A nanobody against the N-terminal helix of a Lysobacter DUF4440 domain-containing protein

Asp2 of the target was the most distinctive residue of this site: an acidic side chain in the loop just ahead of a helix, near the very start of the chain. The rest of the site lay along that helix. Val4, Ala5, Ala8 and Leu11 offered small or greasy surface, while Gln7, His9, Glu12 and Gln15 added polar and charged groups. The target was a DUF4440 domain-containing protein from Lysobacter, and the sequence shown may be one domain of it. The binder was a nanobody of 125 residues.

Target sequence: MDTVALQAHLLELEQRLLQPATRASVAALDGLVADDFVEIASSGRAFGKDEVLTRLPREAGLFQYRIEDFSLRLLGAGLALATYRATIVDADAARPARHSLRSSLWRHEDAGWRMVFHQGTPIAADRD

Starting nanobody: QVQLVESGGGSVQAGGSLRLSCAASGSTLSVKVYGWFRQAPGKEREGVAALYPSGGLTYYANSVKGRFTVSLDNAKNTVYLQMNSLKPEDTALYYCAAALRYVLSSTDPSQYDYWGQGTQVTVSA

Modelled complex:
């Protein structure tokens, strides 16, 4: 496995999940998120794929996201851990940007790579 | 449709440097990876370096790590291969290649869709 090629691919999939068009599409989300997906929100609440498919389309276009410092560790055949910094900007730009450190687990499945876990940790939101 | 034109090849003595250029045109915003390959007489084409425009990630074959650097100038749509500390075994026809999809291997030529005509690099002892 060429880990540089895999890192580039998974970075693109992370960026795709953040695009408004993707987030508005149940079919696109279904193809990128595993059936056993779990996210732990910064509020401390955990949720799965069903909520992703229901909630994210209603939020599409409200925020813009930027990924920085993307790093990938291959943990085994078909299993990769991504870590990165995310910047979130409201569409109206009146509010300060929010920053977080993020982790995702990706698993290779027959139809391609799917996200199985995501968690973000806010960085002190006293600055932009 | 992507067109690739290499330049910058030539002859140099061992220890010297050359910079290859690959001018890309057409649907360049769709390119997911640029690769540099080389083929010496009587040998198979081998991957040398690759650059992923999204994120700026680079890959190098072990035989060239620390000596070669790949870069991209987005304003000019030109990929460069800076080759330092050249050795006679670097003598080859060098090709630029591009793929419009993410590849499983940076060095697998079958995964690249578009190819330049190549530029000759000759390193004399």
């Amino acid at each position: 496995m060429d880990t540089v090629a895999l890192q580039a691919h998974l970075l693109e999939l992370e960026q795709r999940l953040l695009q408004p068009a993707t987030r508005a599409s149940v079919a696109a989300l279904d193809g990128l998120v595993a059936d056993d997906f779990v996210e732990i929100a910064s509020s401390g609440r955990a949720f799965g794929k069903d909520e992703v498919l229901t909630r994210l389309p209603r939020e599409a276009g409200l925020f813009q996201y930027r990924i920085e410092d993307f790093s990938l560790r291959l943990l085994g055949a078909g299993l990769a851990l991504a870590t990165y910094r995310a910047t979130i900007v409201d569409a109206d730009a009146a509010r300060p940007a929010r920053h977080s450190l993020r982790s995702s687990l990706w698993r290779h499945e027959d139809a391609g790579w799917r996200m199985v876990f995501h968690q973000g940790t806010p960085i002190a939101a006293d600055r932009d | 449709q992507v067109q690739l034109v290499e330049s910058g090849g030539g002859s140099v003595q061992a220890g010297g440097s050359l910079r290859l250029s690959c001018a890309a045109s057409g649907s360049t915003l769709s390119v997911k990876v640029y690769g540099w390959f080389r083929q010496a007489p009587g040998k198979e084409r081998e991957g040398v370096a690759a650059l992923y425009p999204s994120g700026g990630l680079t890959y190098y074959a072990n035989s060239v790590k620390g000596r070669f650097t790949v870069s991209l100038d987005n304003a000019k749509n030109t990929v460069y291969l800076q080759m330092n500390s050249l050795k006679p075994e670097d003598t080859a026809l060098y090709y630029c290649a591009a793929a419009l999809r993410y590849v499983l291997s940076s060095t697998d030529p079958s995964q690249y869709d578009y190819w330049g005509q190549g530029t000759q690099v000759t390193v004399s002892a």

Residues are numbered sequentially along each chain, not by an antibody scheme. Structures and outcomes alike were computed, not measured; the binding effects are plausible, but they remain predictions.

In the starting model, three CDR2 residues of the nanobody covered the helix: Tyr52 lay against Val4, Ala5 and Ala8, Leu57 against Gln7 and Ala8, and Tyr59 against Asp2 and Val4. Ser54, also in CDR2, hydrogen-bonded to Gln15. From CDR3, Tyr102 rested on Ala8, His9 and Glu12, and Ser106 hydrogen-bonded to Asp2 through both its backbone and its side chain. This nanobody was the first template. Each mutant below was compared with the template of the moment, which changed only when a mutant was predicted to be better.

The first mutant carried the edit Ser105 to Arg, in CDR3. It would seem that this edit left predicted affinity for the target lower, so the template stayed. Ser105 had made only light contact with Asp2 and Ala5 of the target. The model could not place the mutant reliably, so no new contacts can be claimed for Arg105. The long, charged side chain may simply have been too large for a spot that had held a small one.

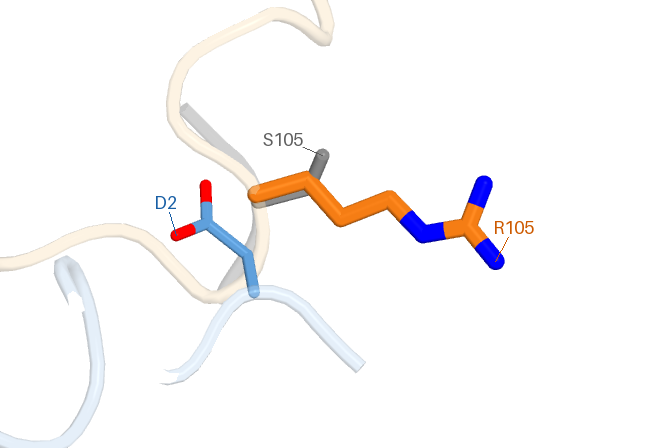
Close-up of Ser105 to Arg, with the old side chain in gray, the new one in orange and the target's Asp2 in blue. These views use one predicted model apiece and draw its polar contacts as dashes; a bond that most other predictions lack is treated as absent in the text.

Tyr102 to Ile was tried at the CDR3 position facing the middle of the helix. In silico, the edit lowered affinity for the target, and the template was kept. Tyr102 had lain across the target's Ala8, His9 and Glu12; the placement of Ile102 was too uncertain to read. Ile is greasy but not aromatic, and the loss of the flat ring is the likeliest reason.

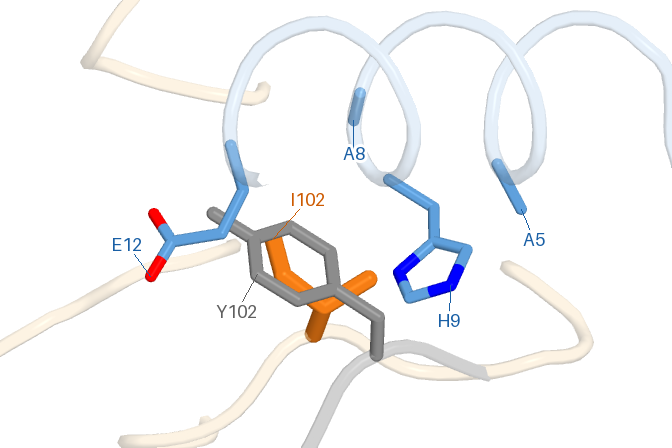
Close-up of Tyr102 to Ile, with the target's Ala5, Ala8, His9 and Glu12.

Tyr59 to Phe removed a single hydroxyl group from CDR2. If one had to sum up the edit in a word, it would be worse, as a prediction, and the template did not change. Tyr59 had rested on the target's Asp2 and Val4, and no trustworthy pose came back for Phe59. The ring was retained, so the polar hydroxyl presumably mattered, although no hydrogen bond from it had been seen in the template.

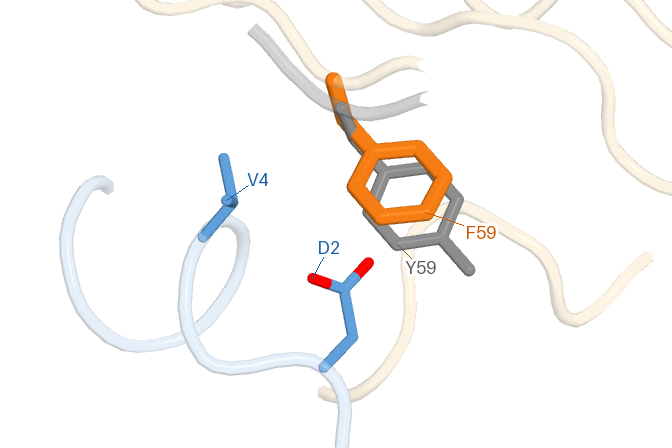
Close-up of Tyr59 to Phe, with the target's Asp2 and Val4.

Ser105 to His returned to the CDR3 position beside Asp2. According to the structural model, the edit decreased binding to the target, and the template stood. The slight contact of Ser105 with the target's Asp2 and Ala5 was replaced by an arrangement the model could not settle. His is bulkier than Ser, and its ring may have been hard to accommodate there.

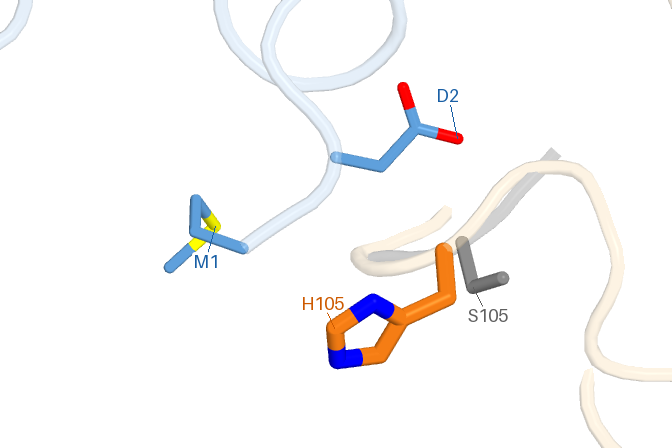
Close-up of Ser105 to His, with the target's Met1 and Asp2.

Tyr52 to Arg put a charged side chain at the centre of CDR2. Predicted call: the edit reduced binding, and the template was retained. Tyr52 had covered the target's Val4, Ala5 and Ala8, and Arg52 had no dependable pose. That patch is small and apolar, so a positive charge probably found little there to repay the loss of an aromatic ring.

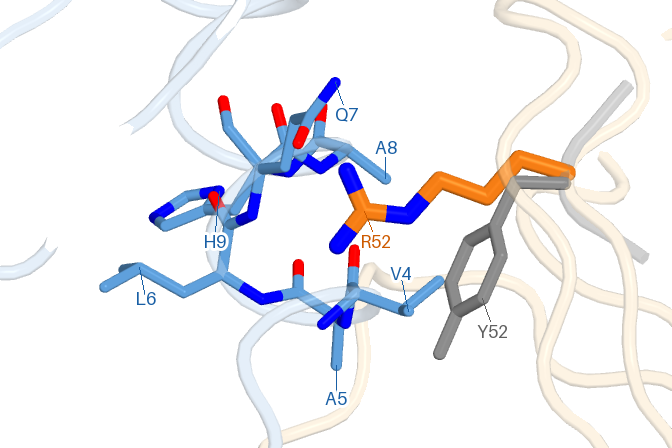
Close-up of Tyr52 to Arg, the mutant laid onto the template's pose, with the target's Val4, Ala5, Leu6, Gln7, Ala8 and His9.

Ser105 to Gly took the side chain at this CDR3 position away altogether. It would seem that the edit left predicted affinity lower, and the template was unchanged. Ser105 had only grazed the target's Asp2 and Ala5, and the pose with Gly105 was not reliable. Gly is smaller than Ser, so bulk cannot be the whole story at this position; the small polar side chain itself may have been useful.

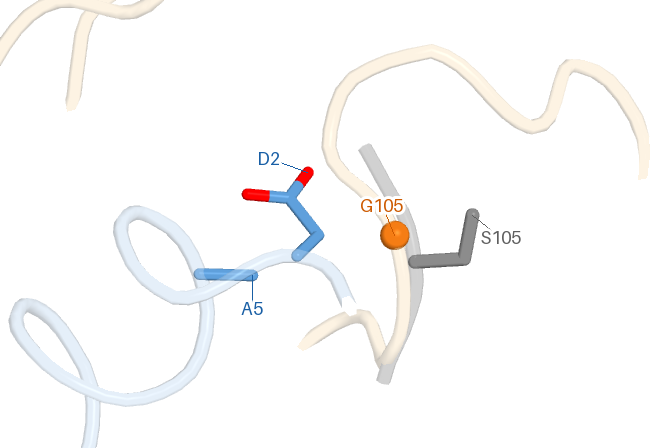
Close-up of Ser105 to Gly, with the target's Asp2 and Ala5.

Thr107 to Lys introduced a positive charge further along CDR3. In silico, the edit lowered affinity for the target, and the template remained. Thr107 had brushed against the target's Asp2 and no more. Lys is opposite in charge to Asp2, yet the model gave no firm pose in which the two met. The contacts do not explain the loss.

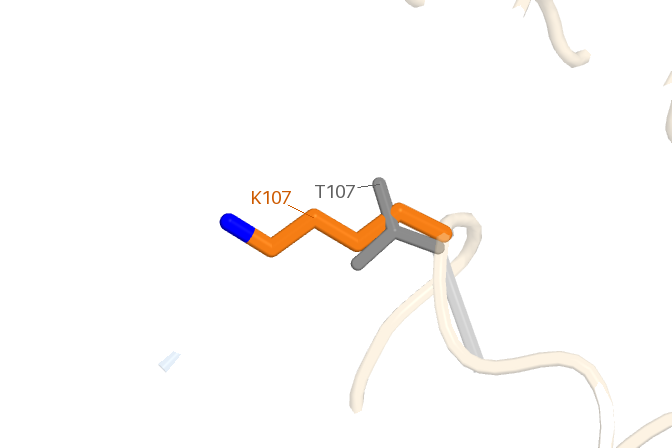
Close-up of Thr107 to Lys; no target residue lies close enough to be drawn.

Asp108 to Thr replaced an acidic CDR3 residue with a neutral one. In a word, the edit was worse, by prediction, and the template was kept. Asp108 had made no lasting contact with the target, and the mutant's pose was uncertain. The contacts therefore offer no reason. An effect within the nanobody's own loop is possible, but it was not shown.

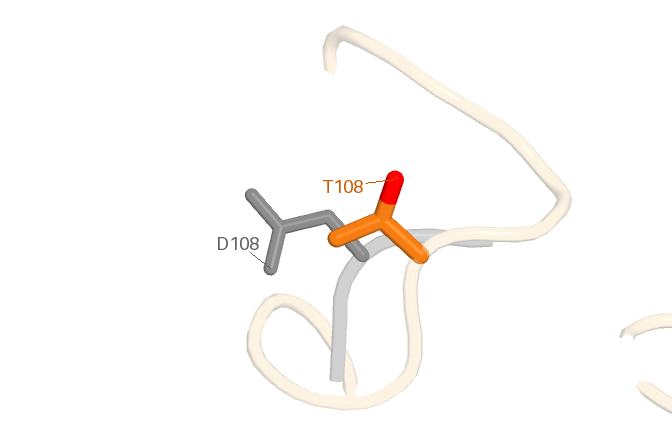
Close-up of Asp108 to Thr; no target residue lies close enough to be drawn.

Thr58 to Met exchanged a small polar CDR2 residue for a longer, greasy one. According to the structural model, the edit left binding to the target about where it was, and the template was not replaced. Thr58 had only skimmed the target's Val4, and Met58 did the same. The extra length apparently gained no new surface, which fits the flat result.

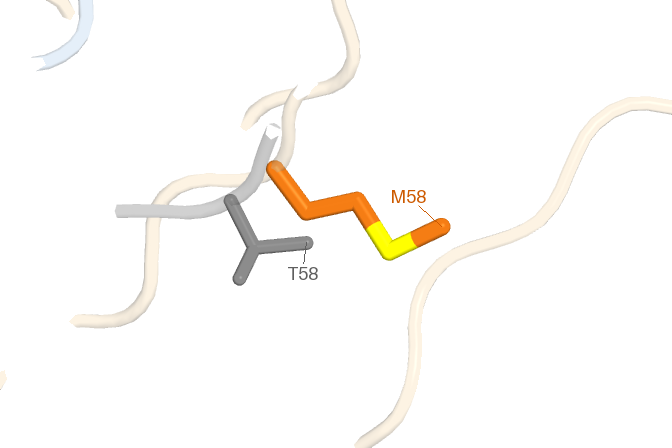
Close-up of Thr58 to Met; no target residue lies close enough to be drawn.

Ser105 to Lys tested another positive charge beside Asp2. Predicted call: the edit reduced binding, and the template stayed in place. Ser105 had touched the target's Asp2 and Ala5 lightly, and Lys105 could not be positioned with confidence. As with Arg, attraction to Asp2 might have been hoped for on charge alone, but the long side chain seems to have suited the spot poorly.

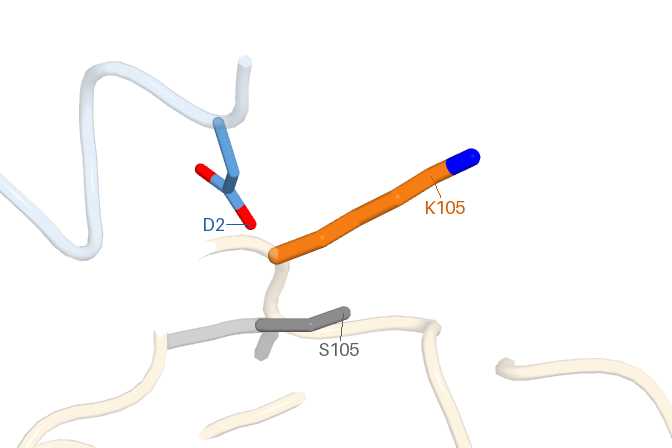
Close-up of Ser105 to Lys, with the target's Asp2.

Tyr102 to Phe kept the aromatic ring in CDR3 and dropped its hydroxyl. It would seem that the edit left predicted affinity about where it was, and the template was carried on unchanged. Tyr102 had lain against the target's Ala8, His9 and Glu12. The pose of Phe102 was not secure, but a retained ring would account for the small effect, where Ile had cost affinity in the prediction.

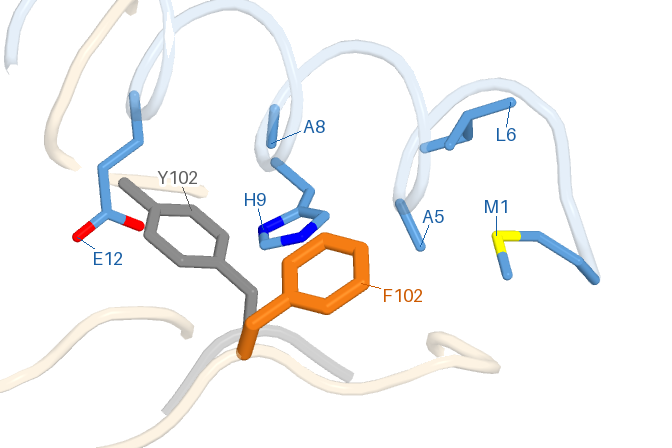
Close-up of Tyr102 to Phe, with the target's Met1, Ala5, Leu6, Ala8, His9 and Glu12.

Val103 to Pro changed the CDR3 residue next to Tyr102. In silico, the edit raised affinity for the target by a large margin, and the mutant became the new template. Val103 had made slight contact with the target's Ala5, and so did Pro103, so the direct contacts do not explain the gain. Pro is more rigid than Val, and a steadier loop is one possible reason.

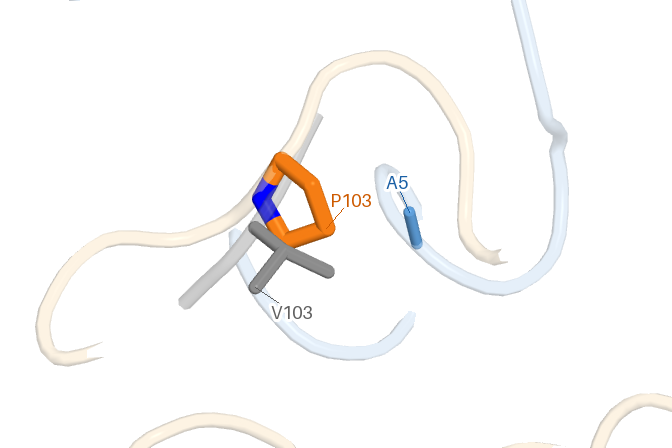
Close-up of Val103 to Pro, with the target's Ala5.

Ser106 to Arg was made on the template carrying Pro103. In a word, the edit was worse, by prediction, and that template was kept. Ser106 had hydrogen-bonded to the target's Asp2 through backbone and side chain. In the mutant the nanobody sat differently, and Arg106 formed a salt bridge with the target's Asp36 instead. The new charge pair apparently did not make up for the contacts given up.

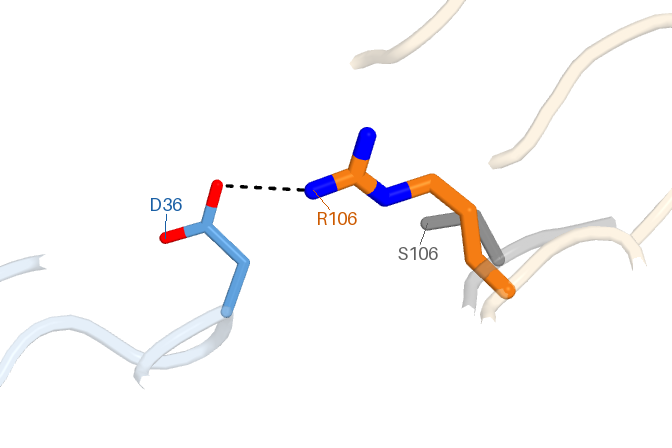
Close-up of Ser106 to Arg, the template's nanobody laid onto the new pose, with the target's Asp36.

Tyr59 to Gly stripped the side chain from this CDR2 position. According to the structural model, the edit decreased binding to the target greatly, and the template held. Tyr59 had covered the target's Asp2 and Val4; Gly59 has no side chain to do so, and the model lost its confident pose. The missing bulk is the probable cause.

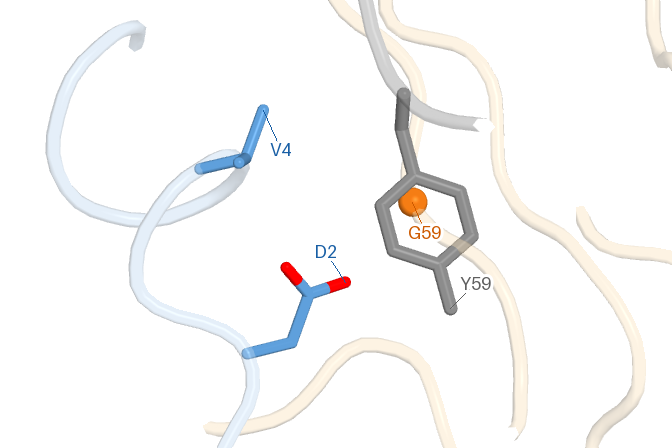
Close-up of Tyr59 to Gly, with the target's Asp2 and Val4.

Tyr52 to Ala cut the central CDR2 side chain down to a methyl group. Predicted call: the edit reduced binding severely, and the template was not replaced. Tyr52 had spread over the target's Val4, Ala5 and Ala8, and no reliable pose was found for Ala52. So small a side chain probably left much of that apolar patch uncovered.

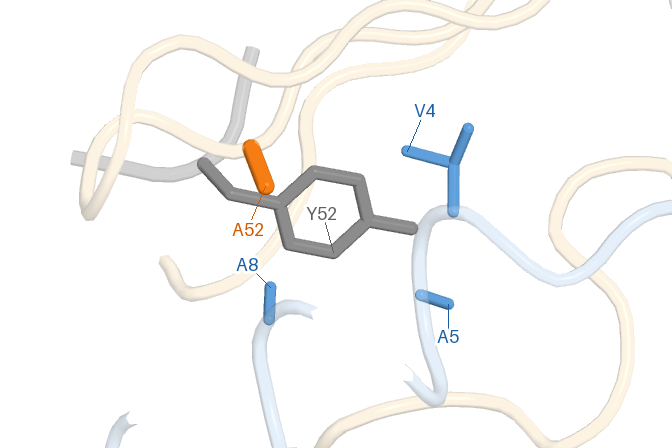
Close-up of Tyr52 to Ala, with the target's Val4, Ala5 and Ala8.

Tyr102 to Leu set another greasy, non-aromatic residue in CDR3. It would seem that the edit left predicted affinity far lower, and the template stayed. In this template Tyr102 touched the target's Ala8, His9 and Glu12 and also hydrogen-bonded to Glu12. Leu102 kept the same three neighbours but not the hydrogen bond. Since Phe had been neutral in the earlier template, the missing ring is the safer explanation.

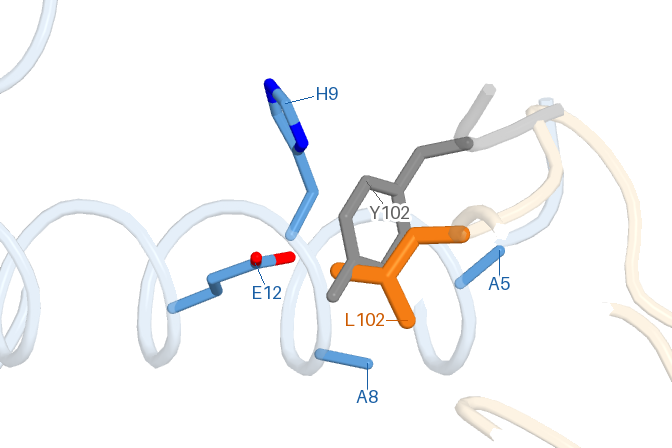
Close-up of Tyr102 to Leu, with the target's Ala5, Ala8, His9 and Glu12.

Ser54 to Val replaced a small polar CDR2 residue with a greasy one. In silico, the edit raised affinity for the target, and the mutant became the template. Ser54 had by then only touched the target's Glu12 and Gln15 in passing. Val54 settled against Ala8, Leu11 and Glu12, and Pro103 now pressed more fully on Ala5. Greasy contact with Ala8 and Leu11 probably suited this stretch better than a weakly placed hydroxyl.

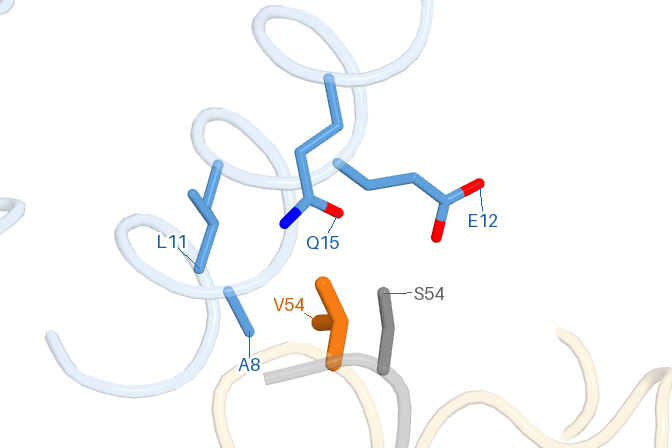
Close-up of Ser54 to Val, with the target's Ala8, Leu11, Glu12 and Gln15.

The best design overall was therefore the nanobody with Val103 to Pro and Ser54 to Val, predicted to bind far better than the starting one. Its modelled interface was confident, and it included a salt bridge from the nanobody's Lys32, in CDR1, to the target's Glu12.

Final nanobody: QVQLVESGGGSVQAGGSLRLSCAASGSTLSVKVYGWFRQAPGKEREGVAALYPVGGLTYYANSVKGRFTVSLDNAKNTVYLQMNSLKPEDTALYYCAAALRYPLSSTDPSQYDYWGQGTQVTVSA

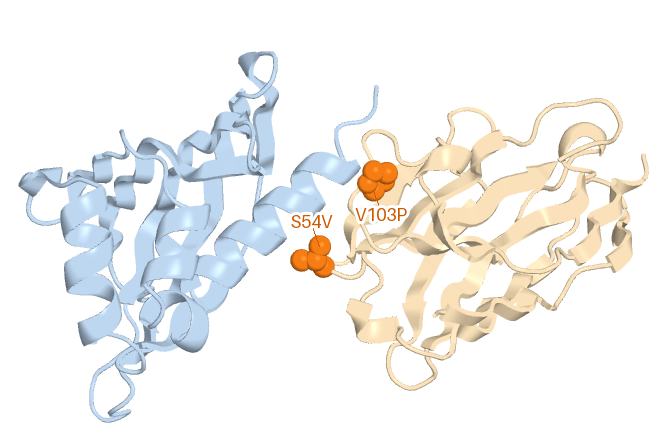
The whole final complex, with the target in pale blue, the nanobody in pale orange and the side chains that differ from the start as orange spheres.

What this target wants, as far as the predictions go, is a greasy and aromatic cover over its first helix, with a polar anchor at Asp2. They favor Tyr at 52 and 59, where every replacement tried was worse and the smallest were much worse. At 102 they favor an aromatic ring: Phe matched Tyr, while Ile and Leu lost. At 54 they favor a compact greasy side chain such as Val, facing Ala8 and Leu11, and at 103 they favor Pro, for reasons the contacts leave open. Ser106 appears worth keeping for its hydrogen bonds to Asp2, and Ser105 beat Arg, His, Gly and Lys. Leu57 and Lys32 also made contacts, but neither was varied. The predictions advise against placing positive charge near Asp2 in the hope of easy attraction, since Lys or Arg at 105, 106 or 107 did not pay. They also advise caution with Asp108, where the one change tried was worse despite the lack of lasting target contact.